# Side-chain swaps in a nanobody against a flavin reductase-like protein

The target was a bacterial flavin reductase like domain-containing protein.

Target sequence: MVEVDILKLSLNPVDTWMNKWFLLTAGTYDDCNMMTVSWGSMGCIWDKPMVQIMVRPQRHTYKYTEKSDSFTLCGFPEKYREALNTLGTLSGRNGWKLAKTNLTLKPSVRVSAPSYNEAFLILECRKLYYQDLNPGGFLDRTIQKNYPLNDYHRIYFGEIVGAFVQK

Starting nanobody, numbered sequentially rather than by an antibody scheme: QVQLVESGGALVQPGGSLRLSCAASGFTFNSYDWRWYRQAPGKEREWVAGIDSVEDYTSYEDSVKGRFTISRDDARNTVYLQMNSLKPEDTAVYYCAKVGPEFAPGRKEYWGQGTQVTVSS

The two are predicted to dock like this:
Amino acid sequence: MVEVDILKLSLNPVDTWMNKWFLLTAGTYDDCNMMTVSWGSMGCIWDKPMVQIMVRPQRHTYKYTEKSDSFTLCGFPEKYREALNTLGTLSGRNGWKLAKTNLTLKPSVRVSAPSYNEAFLILECRKLYYQDLNPGGFLDRTIQKNYPLNDYHRIYFGEIVGAFVQK
Amino acid sequence: QVQLVESGGALVQPGGSLRLSCAASGFTFNSYDWRWYRQAPGKEREWVAGIDSVEDYTSYEDSVKGRFTISRDDARNTVYLQMNSLKPEDTAVYYCAKVGPEFAPGRKEYWGQGTQVTVSS
Repeated sequence: MVEVDILKLSLNPVDTWMNKWFLLTAGTYDDCNMMTVSWGSMGCIWDKPMVQIMVRPQRHTYKYTEKSDSFTLCGFPEKYREALNTLGTLSGRNGWKLAKTNLTLKPSVRVSAPSYNEAFLILECRKLYYQDLNPGGFLDRTIQKNYPLNDYHRIYFGEIVGAFVQK
Repeated sequence: QVQLVESGGALVQPGGSLRLSCAASGFTFNSYDWRWYRQAPGKEREWVAGIDSVEDYTSYEDSVKGRFTISRDDARNTVYLQMNSLKPEDTAVYYCAKVGPEFAPGRKEYWGQGTQVTVSS
């Protein structure tokens, strides 16, 4: 893994979120949780390179995104698709779900939240702000169909403080 | 081929109870959310209850909260709706549905054929 200037990173954010996914990880190396995510964004806000991640309040990872000052987003080669399926469908509440995969933790360089040795892309993020989705703001009323449990996502705004790619 | 089959609908008196079942086949059970909907004659289908596949979290529409309970049996690939203290306004065709994981592209909804519940004196 090699650190890169985020301004020189070549990435299709829509394809990556929608089709390749990210693994969201929060906590510390010794006490973390993770989940597969495909809803989010990246860009520039407050003159900072930014991501927006979305977590429903009932997810086990939510406890970690709430208490931690950082998180990581990791992208993986296609051969790890099954690992990402597992991590997106099992809860860490019932045990260490990473052990059911072929992924291994890696300490991060700039943040406390860990990354993975098998990632081709690592974004290390510092948490700056959060906002809960307000259903009163759904101008397209069909969006409500994603929330029959009234489990509106909390959106975390994270500054990208380190970007790493596989050489 | 995926299939959902509801059962347990009946005619009952106000204050009575029913247990609906929805048996699934052709699915990977633990990868999907379960939901119950209902549709009264001349009305749109409305959400009643749901269970999150990842966290086993349940939620209910306000008019049924405290009276209805959703549960699942992974070994039987079945979801249940226990309905207590039934009222005439609960009269509807009840449908179960399964919804794919949030991260999977094109989150598909699968529906059963429905089971009739009638509450009248």

Every complex here was modelled, and every binding outcome is a prediction, not a measurement.

## E55D and R107S

With E55D and R107S introduced, what we saw was much looser predicted binding. In CDR2, E55 had packed against target Q58 and R59, hydrogen-bonded to target S91 and the H60 backbone, and salt-bridged target R93. The shorter aspartate may have fallen short of these partners, but the mutant could not be placed reliably. Any relief from removing CDR3's R107, a positive charge near target R56, did not compensate.

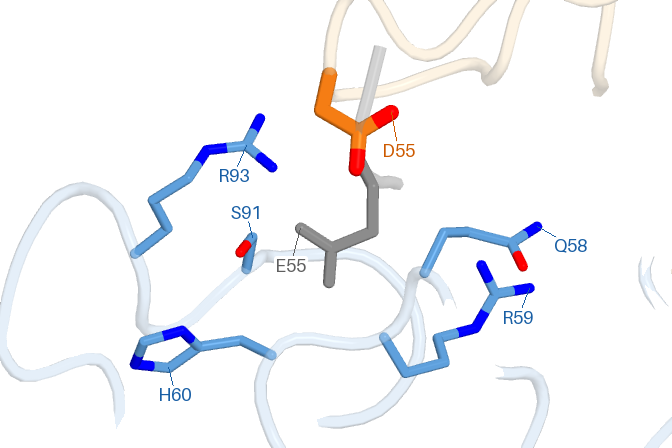
E55D on the earlier design's pose, with the old side chain gray, the new one orange, and target Q58, R59, H60, S91 and R93 blue. Here and below, any dashes link polar atoms that lie close in one sampled model; only those that persist from model to model count as bonds in the text.

## D52S, Y57L and E102G

These swaps gave a steep decline in predicted binding and no trustworthy pose. They removed two salt bridges, from D52 to target R59 and from E102 to target R56, along with the ring that had rested on target L149. Losing both acids opposite arginines was a plausible cause.

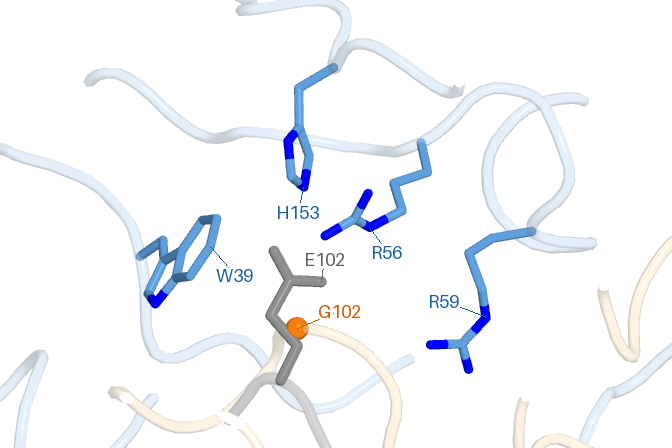
E102G with target W39, R56, R59 and H153.

## V54I and Y57M

In the V54I/Y57M mutant, predicted recognition of the target improved over the start. I54 kept valine's contacts with target R59, T89 and S91, perhaps filling the space better with its extra carbon. The flexible M57 lay against target Q58, whereas tyrosine had met target L149. Both CDR2 swaps went into the running best.

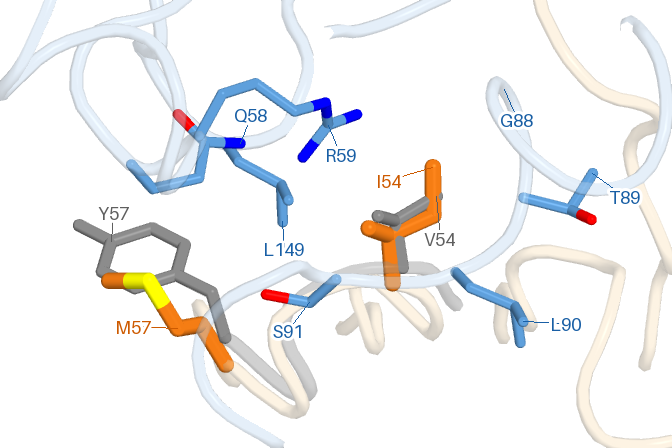
V54I and Y57M with target Q58, R59, T89, S91 and L149.

## D52E and A104W

Adding D52E and A104W produced tighter modelled binding, and both were kept. A104 in CDR3 had only grazed target W21, while the large indole packed against it and hydrogen-bonded to target N85. E52 traded aspartate's polar contacts with target Q58 and R59 for packing against target L149, and binder E55 picked up the salt bridge to target R59. The added aromatic surface may have helped, though neither swap was tested alone.

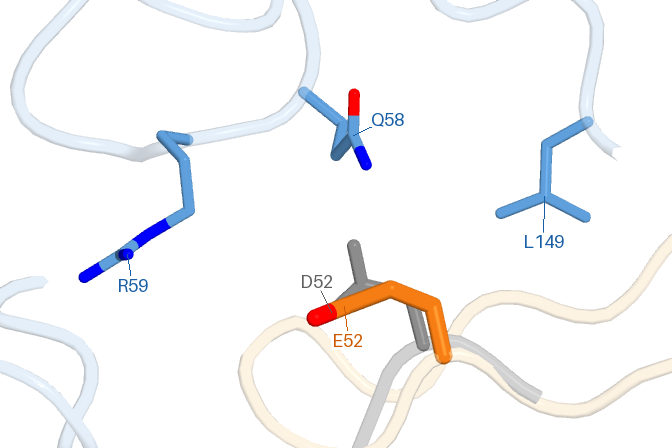
D52E with target Q58, R59 and L149.

## I54V, P105E and R107T

This trio brought a large drop in predicted binding. It trimmed I54 beside target R59, T89 and S91, removed the charge near target R56, and replaced a proline that only brushed target M18, N19 and W21. The proline might have been holding CDR3 in shape, but no dependable pose emerged to support that idea.

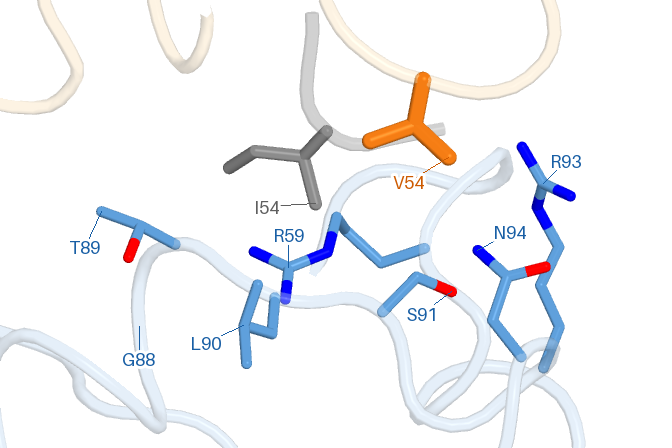
I54V on the earlier design's pose, with target R59, T89 and S91.

## E52S, I54R and F103G

In this mutant, computed recognition was far poorer than in the running best, and the placement was uncertain. F103 had nestled among target W21, T36, V37, N85, G88 and T89, so glycine probably left that pocket empty. I54R would also put a positive charge beside target R59, and E52S shortened a side chain touching target L149.

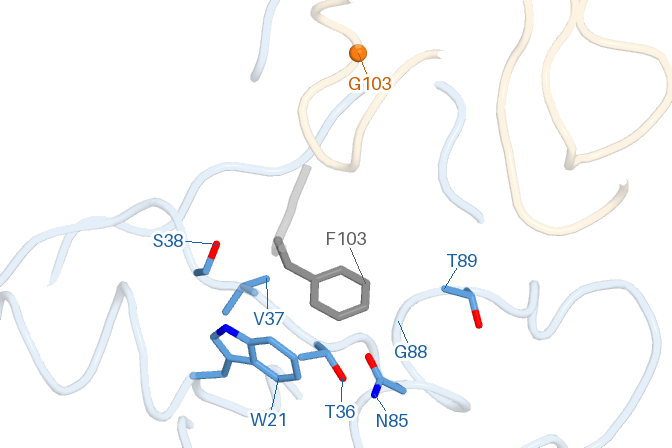
F103G on the earlier design's pose, with target W21, T36, V37, N85, G88 and T89.

## E55Q

With E55Q alone, predicted binding became much looser. Glutamate had salt-bridged target R59 and R93 and hydrogen-bonded to target S91 and the H60 backbone. Glutamine kept only a glancing contact with target S91. Since the two side chains are nearly the same size, the negative charge was likely what held this network together.

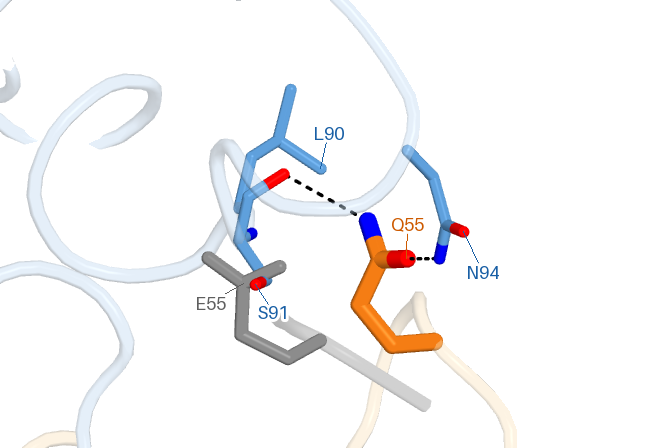
E55Q, with the old binder laid onto the new pose, near target L90, S91 and N94.

## E55W and M57Q

What came of E55W with M57Q was a sharp decline in expected binding, with no convincing pose. Tryptophan put a bulky neutral ring where the acid had paired with target R59 and R93, which fit the lesson of E55Q. Any effect of replacing M57 against target Q58 could not be separated out.

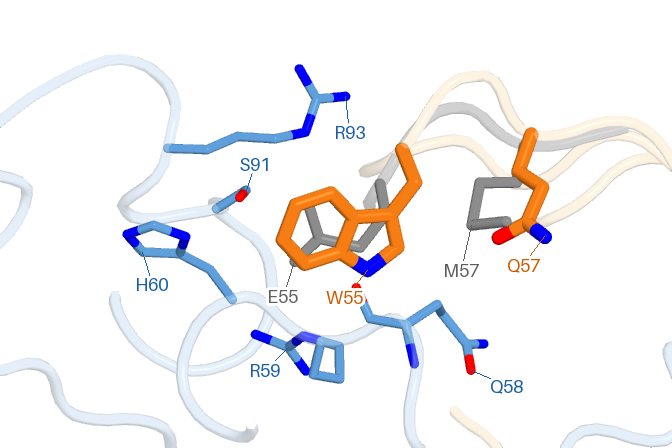
E55W and M57Q on the earlier design's pose, with target Q58, R59, H60, S91 and R93.

## W104N and P105R

The W104N/P105R mutant was predicted to recognize the target far less well than the running best. N104 hydrogen-bonded to the backbone of target S38, W39 and M54, and R105 reached target S38 and W39. However, tryptophan's contacts with target W21 and N85 disappeared, and binder F103 lost touch with target V37. New hydrogen bonds must pay for displacing water, and these apparently did not make up for the lost packing.

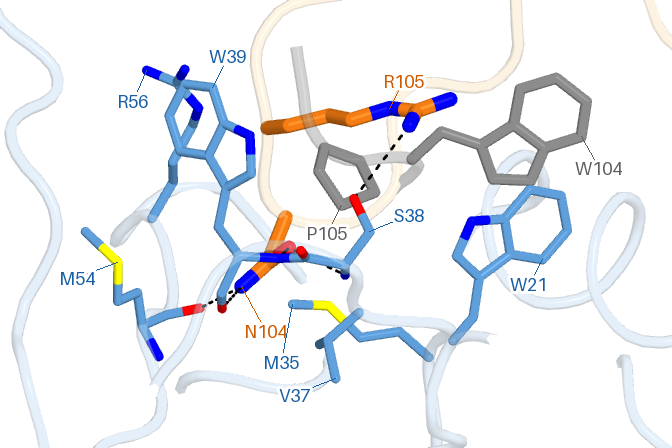
W104N and P105R, with the old binder laid onto the new pose, near target W21, V37, S38, W39 and M54.

## S59G

Introducing S59G tightened predicted binding, and the swap joined the running best. Serine had packed against target L149, whereas glycine hardly reached it, and binder E52 lost its contact there too. The contacts did not explain the gain, although extra room or backbone freedom in CDR2 might.

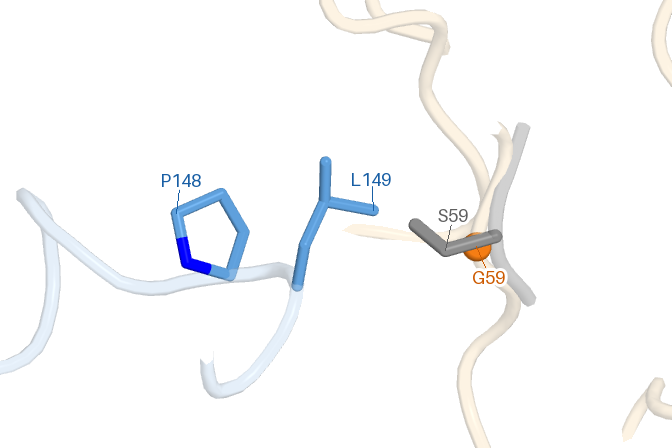
S59G with target P148 and L149.

## I54Q

I54Q gave a decline in predicted binding. Glutamine lay along target T89, L90 and S91 and gained a hydrogen bond to the target G88 backbone, but lost isoleucine's packing against target R59. This spot seemed to prefer a branched hydrophobic side chain to another polar bond.

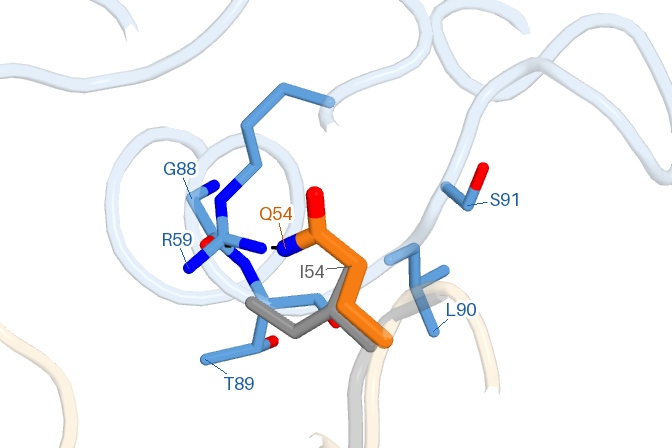
I54Q with target R59, G88, T89, L90 and S91.

## S31Q and G59F

In the S31Q/G59F mutant, modelled recognition fell far below the running best. Q31 in CDR1 touched target T89 as serine had, and F59 restored packing against target L149, so the contacts showed no obvious loss. Crowding at binder position 59 would be consistent with S59G, though S31Q could also have contributed.

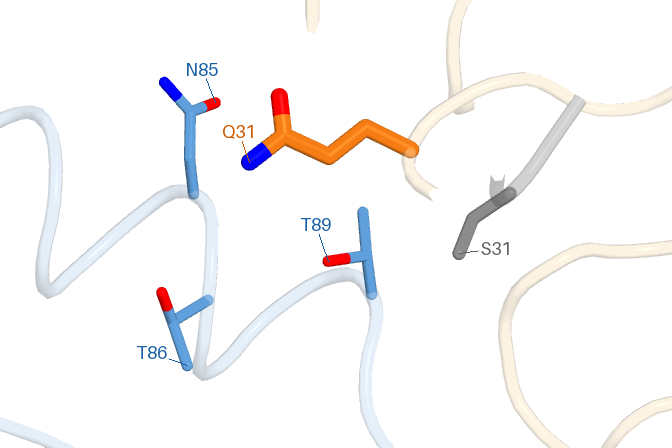
S31Q with target N85, T86 and T89.

## D56Y and R107N

With D56Y and R107N, we saw far weaker computed binding. D56 had skimmed target R93 and R107 had sat near target R56, but neither replacement held a steady contact. Binder E55 also lost its backbone hydrogen bond to target R93, suggesting that the neighbouring tyrosine disturbed that anchor.

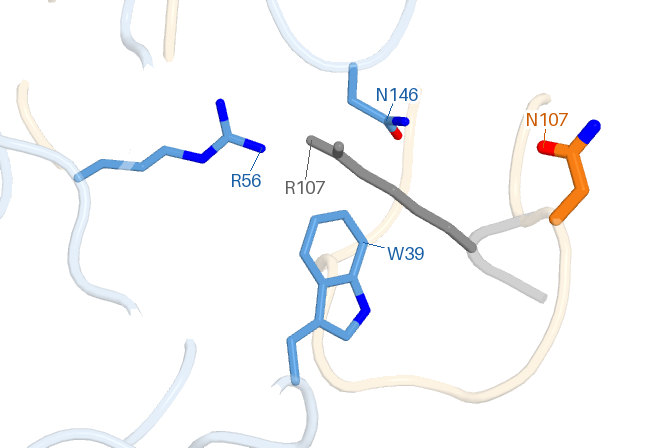
R107N with target W39, R56 and N146.

## F29S, S53A and R107D

These swaps yielded an improvement in predicted binding, and all three were carried forward. Binder positions 29 and 53 made no lasting target contact before or after. D107 made none either, but it removed a positive charge near target R56. Better electrostatics was a reasonable guess, though an unproven one, since earlier mutants that dropped R107 alongside other swaps had fared badly.

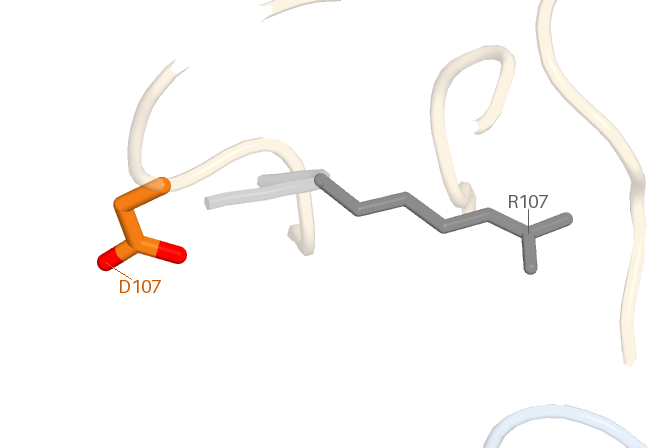
R107D, with the old binder laid onto the new pose and no target residue close enough to draw.

## F103W and G106R

In the F103W/G106R mutant, predicted recognition was much poorer than in the running best. W103 still met target W21, T36, G88 and T89, but lost the packing against target V37 and N85 and the backbone hydrogen bond to target S38. The indole may have been too large for the pocket. R106 found no steady partner, and replacing glycine could have strained the loop.

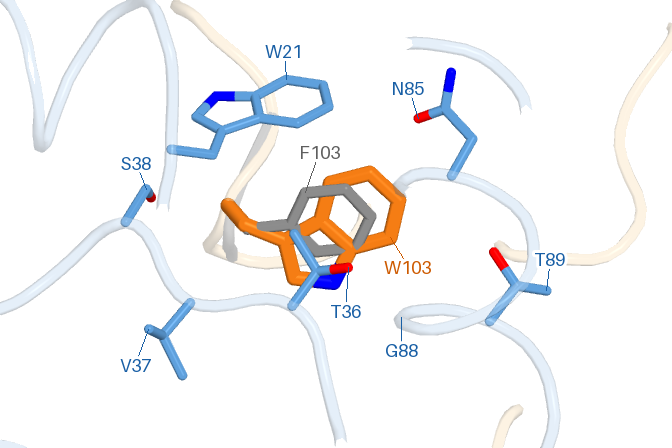
F103W with target W21, T36, V37, S38, N85, G88 and T89.

## E52L and F103Y

Putting in E52L and F103Y loosened modelled binding greatly. Tyrosine gained hydrogen bonds to target N85 but, like tryptophan, lost the contacts with target V37 and S38. L52 packed against target Q58 and L149 but could not keep the salt bridge to target R59 that E52 made in the running best. Either loss could have been responsible.

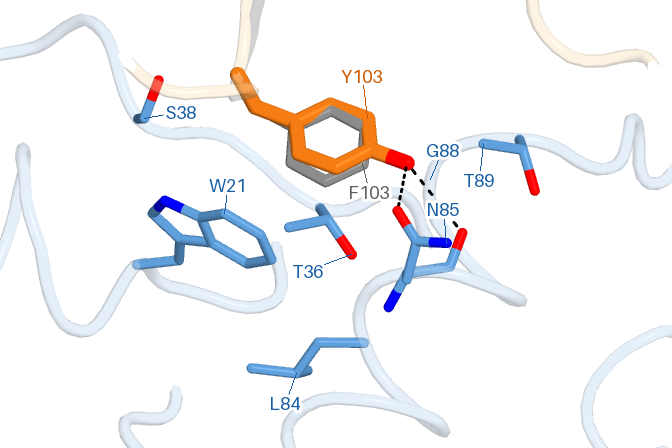
F103Y with target W21, T36, S38, N85, G88 and T89.

## R35M, G59Y and E102S

This combination led to a large decline in predicted binding and no reliable pose. E102 had packed against target W39, salt-bridged target R56 and hydrogen-bonded to target H153, a job serine was probably too short and too neutral to do. The other swaps returned bulk beside target L149 and replaced an arginine resting on target P148.

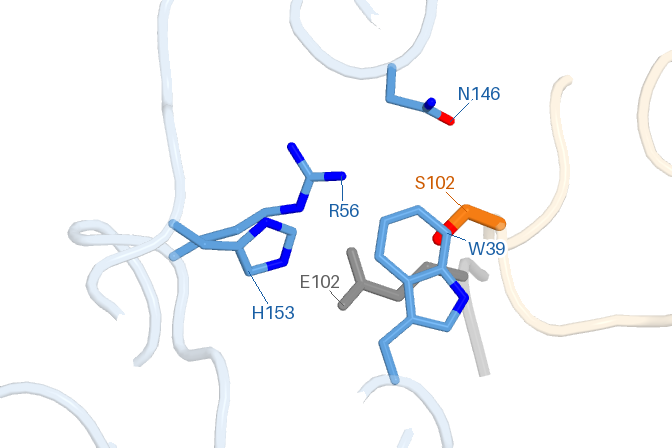
E102S on the earlier design's pose, with target W39, R56, N146 and H153.

## What this target wants from a binder

The best design overall was the one reached with F29S, S53A and R107D, which also carried D52E, V54I, Y57M, S59G and A104W. It was predicted to bind far better than the start, with a confidently modelled interface.

Final sequence: QVQLVESGGALVQPGGSLRLSCAASGFTSNSYDWRWYRQAPGKEREWVAGIEAIEDMTGYEDSVKGRFTISRDDARNTVYLQMNSLKPEDTAVYYCAKVGPEFWPGDKEYWGQGTQVTVSS

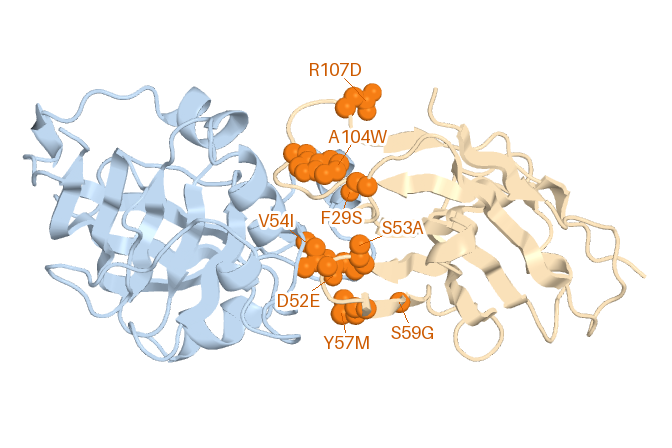
The whole final complex, with the target pale blue, the binder pale orange, and side chains that differ from the start as orange spheres.

The predictions favored acids facing the target's arginines. The clearest case was binder E55, near target R59 and R93, where even glutamine was very costly. Binder E102 paired with target R56 and binder E52 with target R59, though these positions were only changed in combinations.

They also favored well-fitted hydrophobic side chains: F103 in the pocket around target W21, V37 and T89, W104 against target W21 and N85, and I54 between target R59, T89 and S91. Binder R35, W47 and M57 covered the patch at target P148 and L149, beside which glycine did best at binder position 59.

On this computed evidence, avoid neutralizing the interface acids, resizing F103, adding bulk at binder position 59, or trading hydrophobic packing for extra hydrogen bonds. More tentatively, keep positive charge away from target R56.